# Mutating a minibinder against the probable endopeptidase HI_1314

The target is the probable endopeptidase HI_1314 from Pasteurellaceae.

Target sequence: MKVYKSFLIATASLFLFACSSFQNDDYAMNYKGQIGEPIMAIAMLSEQQHEWAGTPYVLGGVSRRGVDCSGFVQKTFFDRFNLRLPRSTVEQANYGKHVRKEDIQTGDLIFFKTGRGPNGYHVGIYVKEDKFLHASTRGGVVYSSMNNPYWSKAFWQVRRI

Starting minibinder: MTEEEREALEAWREYLAERTGRSSDDDFMEELFRSLSPEERARFVAYLRRFAAEYRAERRRRQ

Here is the predicted structure of the unmutated complex.
């Protein structure tokens, strides 16, 4: 029996141990949208924002005492969607698949070149109506608008997990 | 917005306040709700009611 193609499956299985943690919802695992149904995702992101409101921005932080942009994204995806994302903004910017700005959907990661934060990059989670949820360097965990001139000018790319 | 939808949003705000210990003052959720289609609103209301019911049932089991 030839088995030289099976190593890709094993590699995916190793990285999907966290993803296989929602094997209790196997049918959801097989859907391409890993965050689940968009309206439910909006409710979960609202709950996350409400819980994390007032959390200050702290470079390298991963907790309610202080969190940075990619740490908040990582924590949110683990807590609400049971998905493990890379820790850094740069790694997150290469994770998943590229999506055109006009095709952005709930749960997509939105990236900015702000000249602040690690390597000058910033990341948030798109919600709906041109709003995204993120740990802002000025306001901590907040919603912000893609149409705000600062964020519009800094826009870089969209990634779908 | 219908009276039923308004009641659902009020119940959601109460749920969030009860769960998180924070008052809801987030106008974004009401703005978002108003931007949804009728079908999306119906699904959102269903999810809100389900979450609230599950939370209250869990609280009763703890008491």
């Amino acid at each position: 029996m030839k088995v030289y193609k099976s190593f890709l499956i094993a590699t995916a299985s190793l990285f999907l141990f966290a993803c296989s943690s929602f094997q209790n919802d196997d049918y959801a695992m097989n859907y391409k949208g890993q965050i689940g149904e968009p309206i439910m995702a909006i409710a979960m992101l609202s709950e996350q924002q409400h819980e994390w409101a007032g959390t200050p921005y702290v470079l390298g932080g991963v907790s309610r005492r202080g969190v940075d942009c990619s740490g908040f994204v990582q924590k949110t995806f683990f807590d609400r969607f049971n998905l493990r994302l890379p820790r850094s903004t740069v790694e997150q910017a290469n994770y998943g698949k590229h999506v055109r700005k006009e095709d952005i959907q709930t749960g997509d990661l939105i990236f900015f070149k702000t000249g602040r934060g690690p390597n000058g990059y910033h990341v948030g989670i798109y919600v709906k109506e041109d709003k995204f949820l993120h740990a802002s360097t000025r306001g901590g965990v907040v919603y912000s608008s893609m149409n705000n001139p600062y964020w519009s000018k800094a826009f870089w790319q969209v990634r779908r997990i | 917005m219908t009276e039923e939808e308004r009641e659902a949003l009020e119940a959601w705000r109460e749920y969030l306040a009860e769960r998180t210990g924070r008052s809801s003052d987030d106008d974004f959720m009401e703005e978002l709700f108003r931007s949804l289609s009728p079908e999306e609103r119906a699904r959102f209301v269903a999810y809100l009611r389900r979450f609230a019911a599950e939370y209250r049932a869990e609280r009763r089991r703890r008491q």

All structures and changes in binding described here come from computation, not experiment.

## Round 1: S23P

S23P leaves predicted binding about the same and is not kept. Serine and proline alike only graze the target's His50 from this binder loop, which seems to tolerate a stiffer residue.

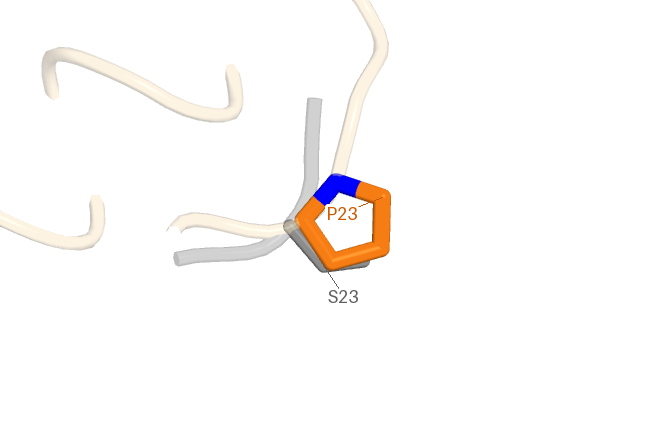
S23P, with the old side chain gray and the new one orange; target residues, blue in the close-ups, are too distant to appear here. Each close-up shows one of several predicted models, with close polar atoms joined by dashes; the discussion ignores those that don't recur across predictions.

## Round 2: L32Q/L36W

L32Q/L36W is expected to hurt and is dropped. The binder's Leu32, in helix 2, lies against the target's Ile42 and Lys128, and Leu36, in the following loop, also touches Lys128. The variant cannot be placed reliably. Either glutamine's polarity or tryptophan's bulk could be responsible.

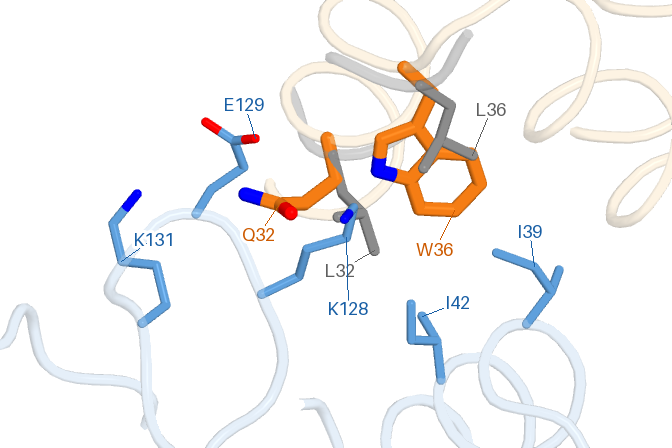
L32Q/L36W overlaid on the earlier pose, near the target's Ile42 and Lys128.

## Round 3: R19Q

With R19Q, predicted binding is weaker, so arginine stays. In binder helix 1, Arg19 forms a salt bridge with the target's Glu47, despite the like charge of target Arg80 nearby. The variant's pose is uncertain, but neutral glutamine cannot supply that charge pairing, a likely cause.

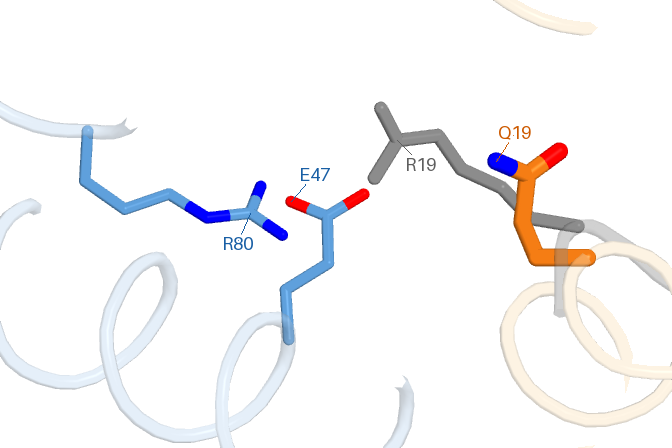
R19Q overlaid on the earlier pose, with the target's Glu47 and Arg80.

## Round 4: F28I

F28I makes little difference to predicted binding and is set aside. Phe28, in binder helix 2, covers the target's Val127, Lys131 and Tyr143. Isoleucine keeps the latter two, suggesting that the aromatic ring is dispensable.

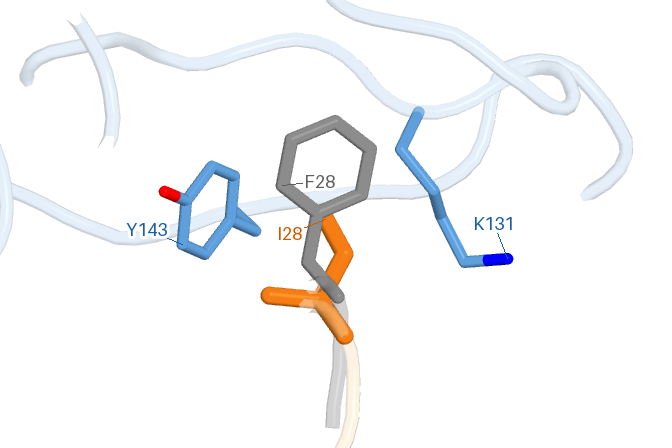
F28I beside the target's Lys131 and Tyr143.

## Round 5: M29S

The calculation disfavors M29S, and it is discarded. Met29, in binder helix 2, rests against the target's Ser46. No dependable pose emerges with serine, which may be too short and polar to replace methionine's packing.

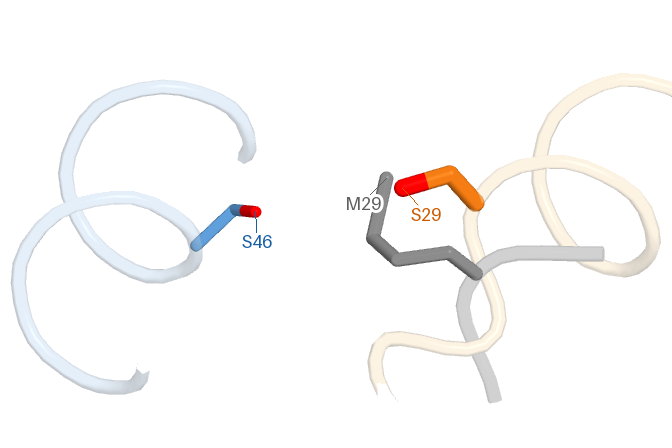
M29S near the target's Ser46.

## Round 6: R50M

R50M is expected to help and enters the working design. In binder helix 3, both arginine and methionine only brush the target's Met40, while binder Tyr47 loses its packing against target Glu37. These contacts do not explain the gain.

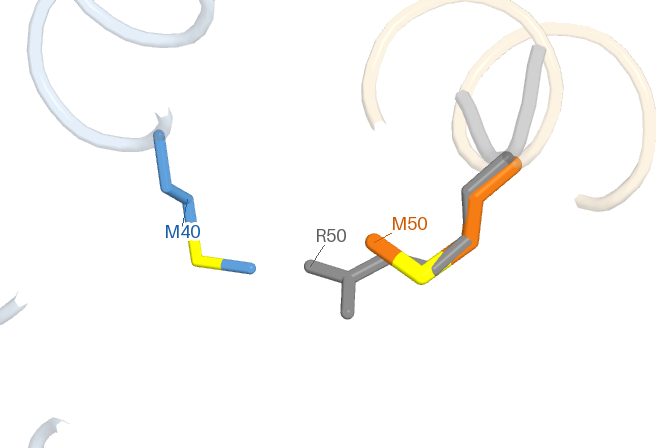
R50M near the target's Met40.

## Round 7: F44L

F44L gives stronger predicted binding and is carried forward. Phe44, in binder helix 3, touches the target's Ile39, Ile42 and Ala43, whereas leucine reaches only Ile39. However, binder Leu48 now meets target Ala43, and binder Thr20 meets target Glu51. The smaller side chain may let the helices settle more closely.

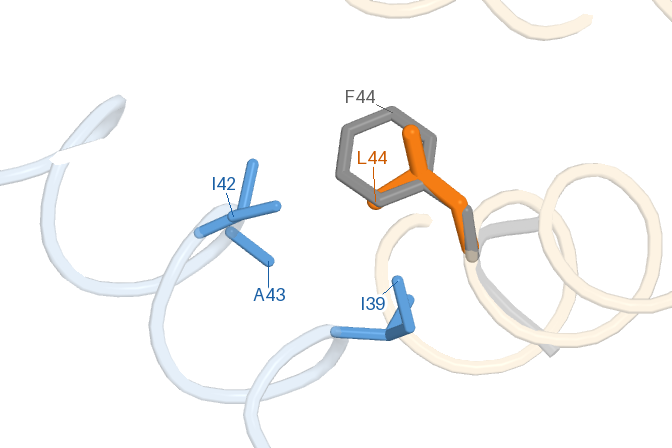
F44L with the target's Ile39, Ile42 and Ala43.

## Round 8: F51R

F51R is disfavored by the calculation and left behind. Phe51, in binder helix 3, sits on the target's nonpolar Ala43 and Met44. Arginine instead forms a salt bridge with target Glu47, close to the positive Arg80. Meanwhile, binder Arg19 loses its own bridge to Glu47, and binder Tyr47 its hydrogen bond to target Glu37. The new charge pair apparently cannot repay these losses.

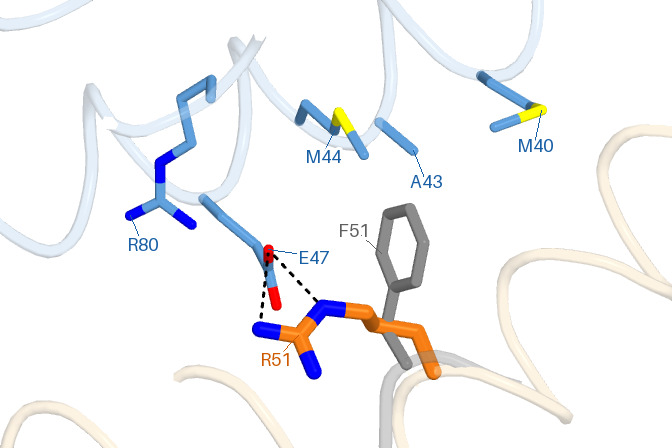
F51R among the target's Ala43, Met44, Glu47 and Arg80.

## Round 9: Y47F

Predicted binding is far weaker with Y47F, so tyrosine remains. At this position in binder helix 3, either ring lies against the target's Ile39 and Met40, but phenylalanine lacks the hydroxyl that hydrogen-bonds to target Glu37. That bond is the likely difference.

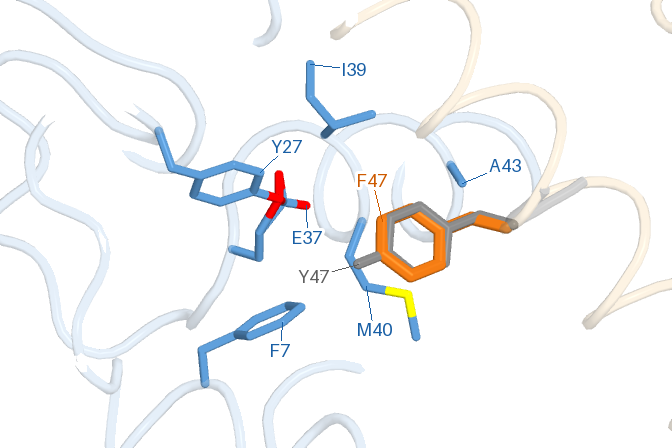
Y47F with the target's Glu37, Ile39 and Met40.

## Round 10: L36F

L36F is expected to hurt and is not adopted. The binder's loop residue Leu36 now spans the target's Ile39 and Lys128, and phenylalanine retains only Lys128. A large ring may fit poorly here, which would also be consistent with the tryptophan in round 2.

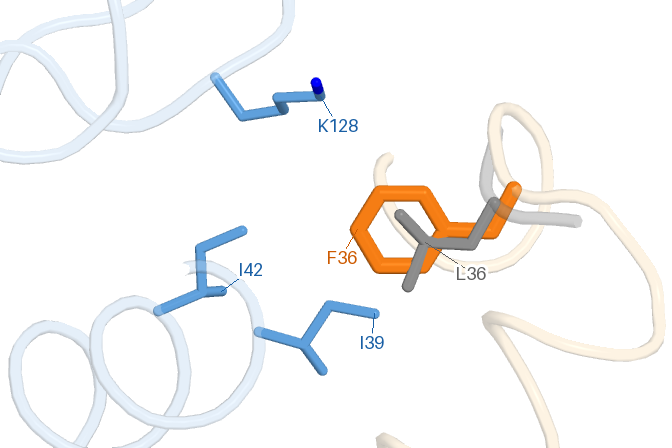
L36F near the target's Ile39, Ile42 and Lys128.

## Round 11: R22K/S35G

The calculation favors R22K/S35G, and both mutations join the working design. In the binder's first loop, Arg22 hydrogen-bonds to the backbone of the target's His50 and Glu51. Lysine reaches the backbone of Glu51 and Ala53 instead, while its own backbone stays bonded to His50. In helix 2, glycine gives up Ser35's hydrogen bond and packing with target Glu129. Neither mutation is tested alone, so the credit cannot be assigned.

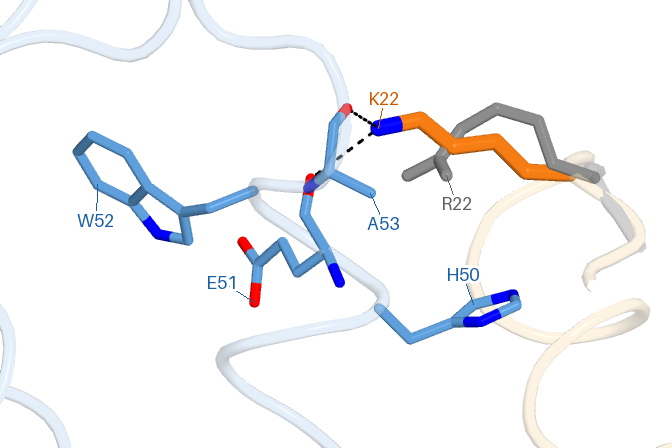
R22K beside the target's His50, Glu51 and Ala53.

## Round 12: F51R

On the updated working design, F51R yields weaker predicted binding and is rejected. Arginine again exchanges the ring's nonpolar contacts, here the target's Met40, Ala43 and Met44, for a salt bridge to Glu47 near Arg80. Binder Tyr47 loses both Glu37 and Ile39 on the target, suggesting that the ring helps seat helix 3.

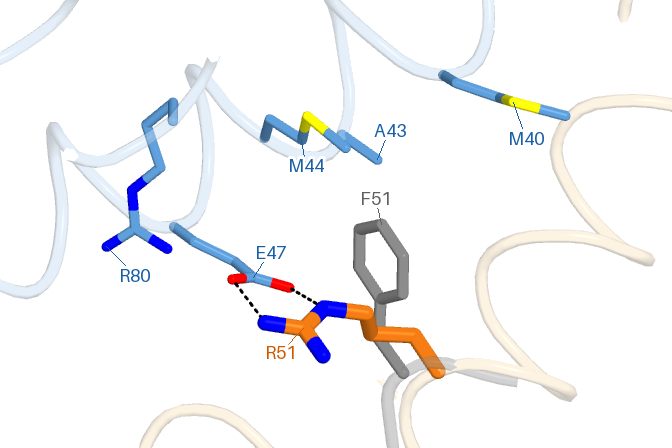
F51R with the target's Met40, Ala43, Met44, Glu47 and Arg80.

## Round 13: E39D/F51R

E39D/F51R is disfavored, and the working design stands. Neither glutamate nor aspartate at binder position 39, in helix 3, makes lasting contact with the target. Arg51 again leaves the nonpolar patch for target Glu47, and binder Tyr47 loses its hydrogen bond. Given its earlier results alone, F51R is the probable cause.

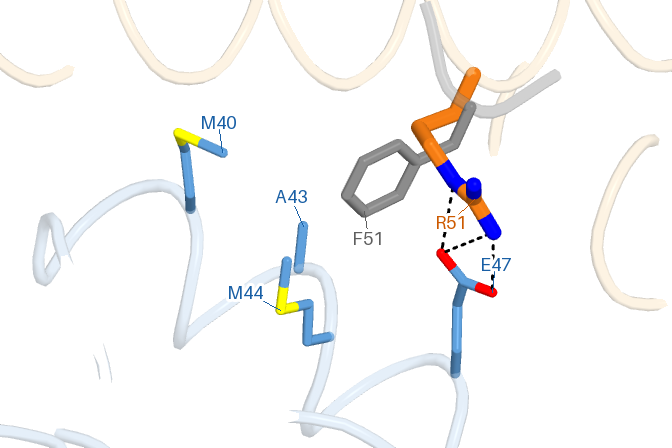
F51R near the target's Met40, Ala43, Met44 and Glu47.

## Round 14: Y47F

In this background, Y47F is expected to hurt badly and is not retained. As in round 9, the ring still meets the target's Ile39 and Met40 while the bond to Glu37 disappears, strengthening the case for the hydroxyl.

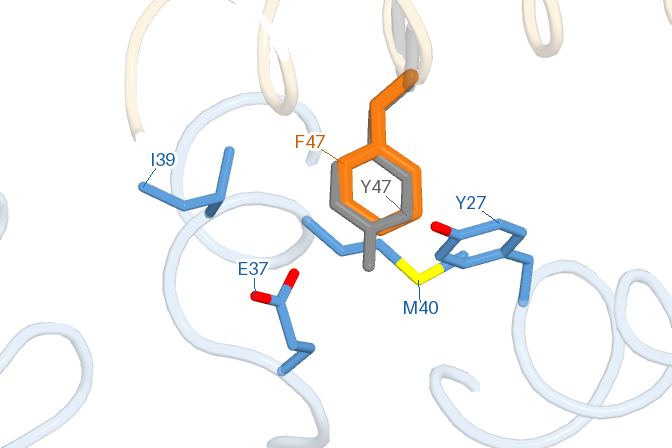
Y47F alongside the target's Glu37, Ile39 and Met40.

## Round 15: L48P

L48P makes predicted binding much weaker and is abandoned. Binder Leu48 touches the target's Ala43, a contact proline loses. The pose shifts, and binder Tyr47 lets go of target Glu37 and Ile39. Proline lacks the backbone NH needed for helical hydrogen bonding, so it probably distorts helix 3.

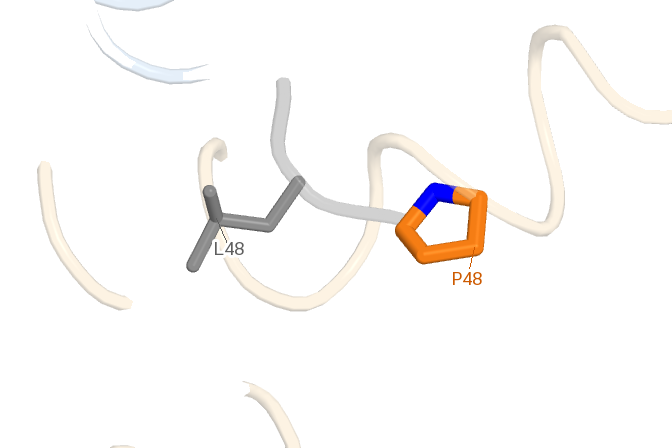
L48P, with no target residue near enough to be drawn.

## Round 16: D26R

With D26R, predicted binding is essentially unchanged, and aspartate stays. In the binder's first loop, Asp26 only skims the target's Gln49 and Tyr143, and arginine finds no steady partner. Charge seems to matter little at this edge.

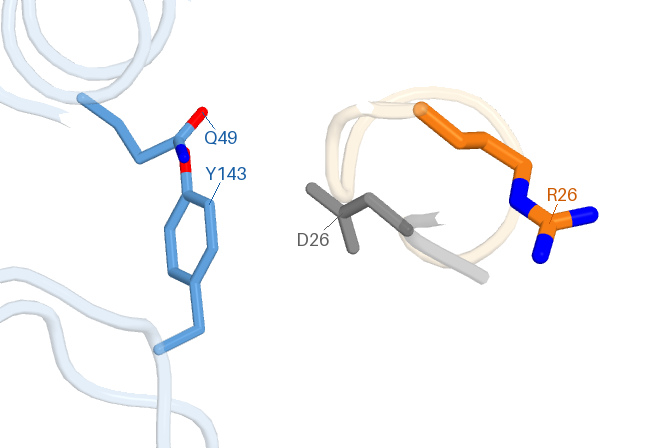
D26R near the target's Gln49 and Tyr143.

## Round 17: F28V

F28V is favored by the calculation and is kept. Of the target residues under the binder's Phe28, valine holds Tyr143 but releases Val127 and Lys131. Binder Leu32 moves from target Ile42 toward Lys131. Since isoleucine was neutral here in an earlier background, helix 2 may need the still smaller valine to benefit from repacking.

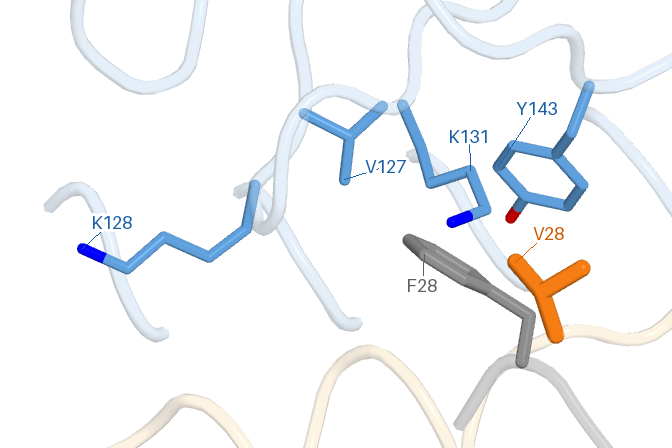
F28V with the target's Val127, Lys128, Lys131 and Tyr143.

## What the target wants

The best design carries R22K/F28V/S35G/F44L/R50M. Its modelled interface is confident, and its predicted binding is far stronger than that of the starting design.

Final sequence: MTEEEREALEAWREYLAERTGKSSDDDVMEELFRGLSPEERARLVAYLRMFAAEYRAERRRRQ

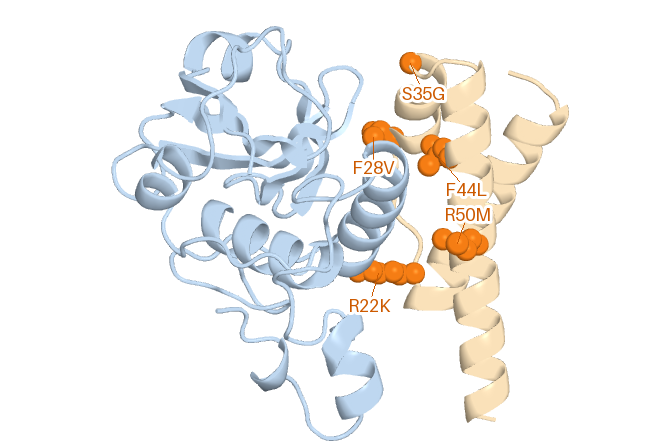
The final complex, with the target pale blue, the binder pale orange and the mutated side chains as orange spheres.

The predictions favor a mostly nonpolar helix 3 over the target's Ile39, Met40, Ile42, Ala43 and Met44. Binder positions 44 and 48 suit leucine, and position 51 suits phenylalanine. Position 47 calls for tyrosine, whose ring covers this patch while its hydroxyl reaches target Glu37, also the salt-bridge partner of binder Arg43.

Along helix 1, the calculation prefers a positive Arg19 facing the target's Glu47 and Glu51. The binder's Trp12, Tyr15, Leu16, Thr20 and Lys22 add packing and hydrogen bonds from target Ser46 to Ala53, though their individual contributions are untested.

In and after helix 2, modest hydrophobic side chains are favored: binder Val28 against target Tyr143, Met29 against Ile42, and Leu32 and Leu36 around Lys128.

The changes expected to hurt most are removing the binder's Tyr47 hydroxyl and putting proline at position 48. The predictions also argue against neutralizing Arg19, shrinking Met29 to serine, placing a large ring at position 36, or trading Phe51's nonpolar contacts for a salt bridge.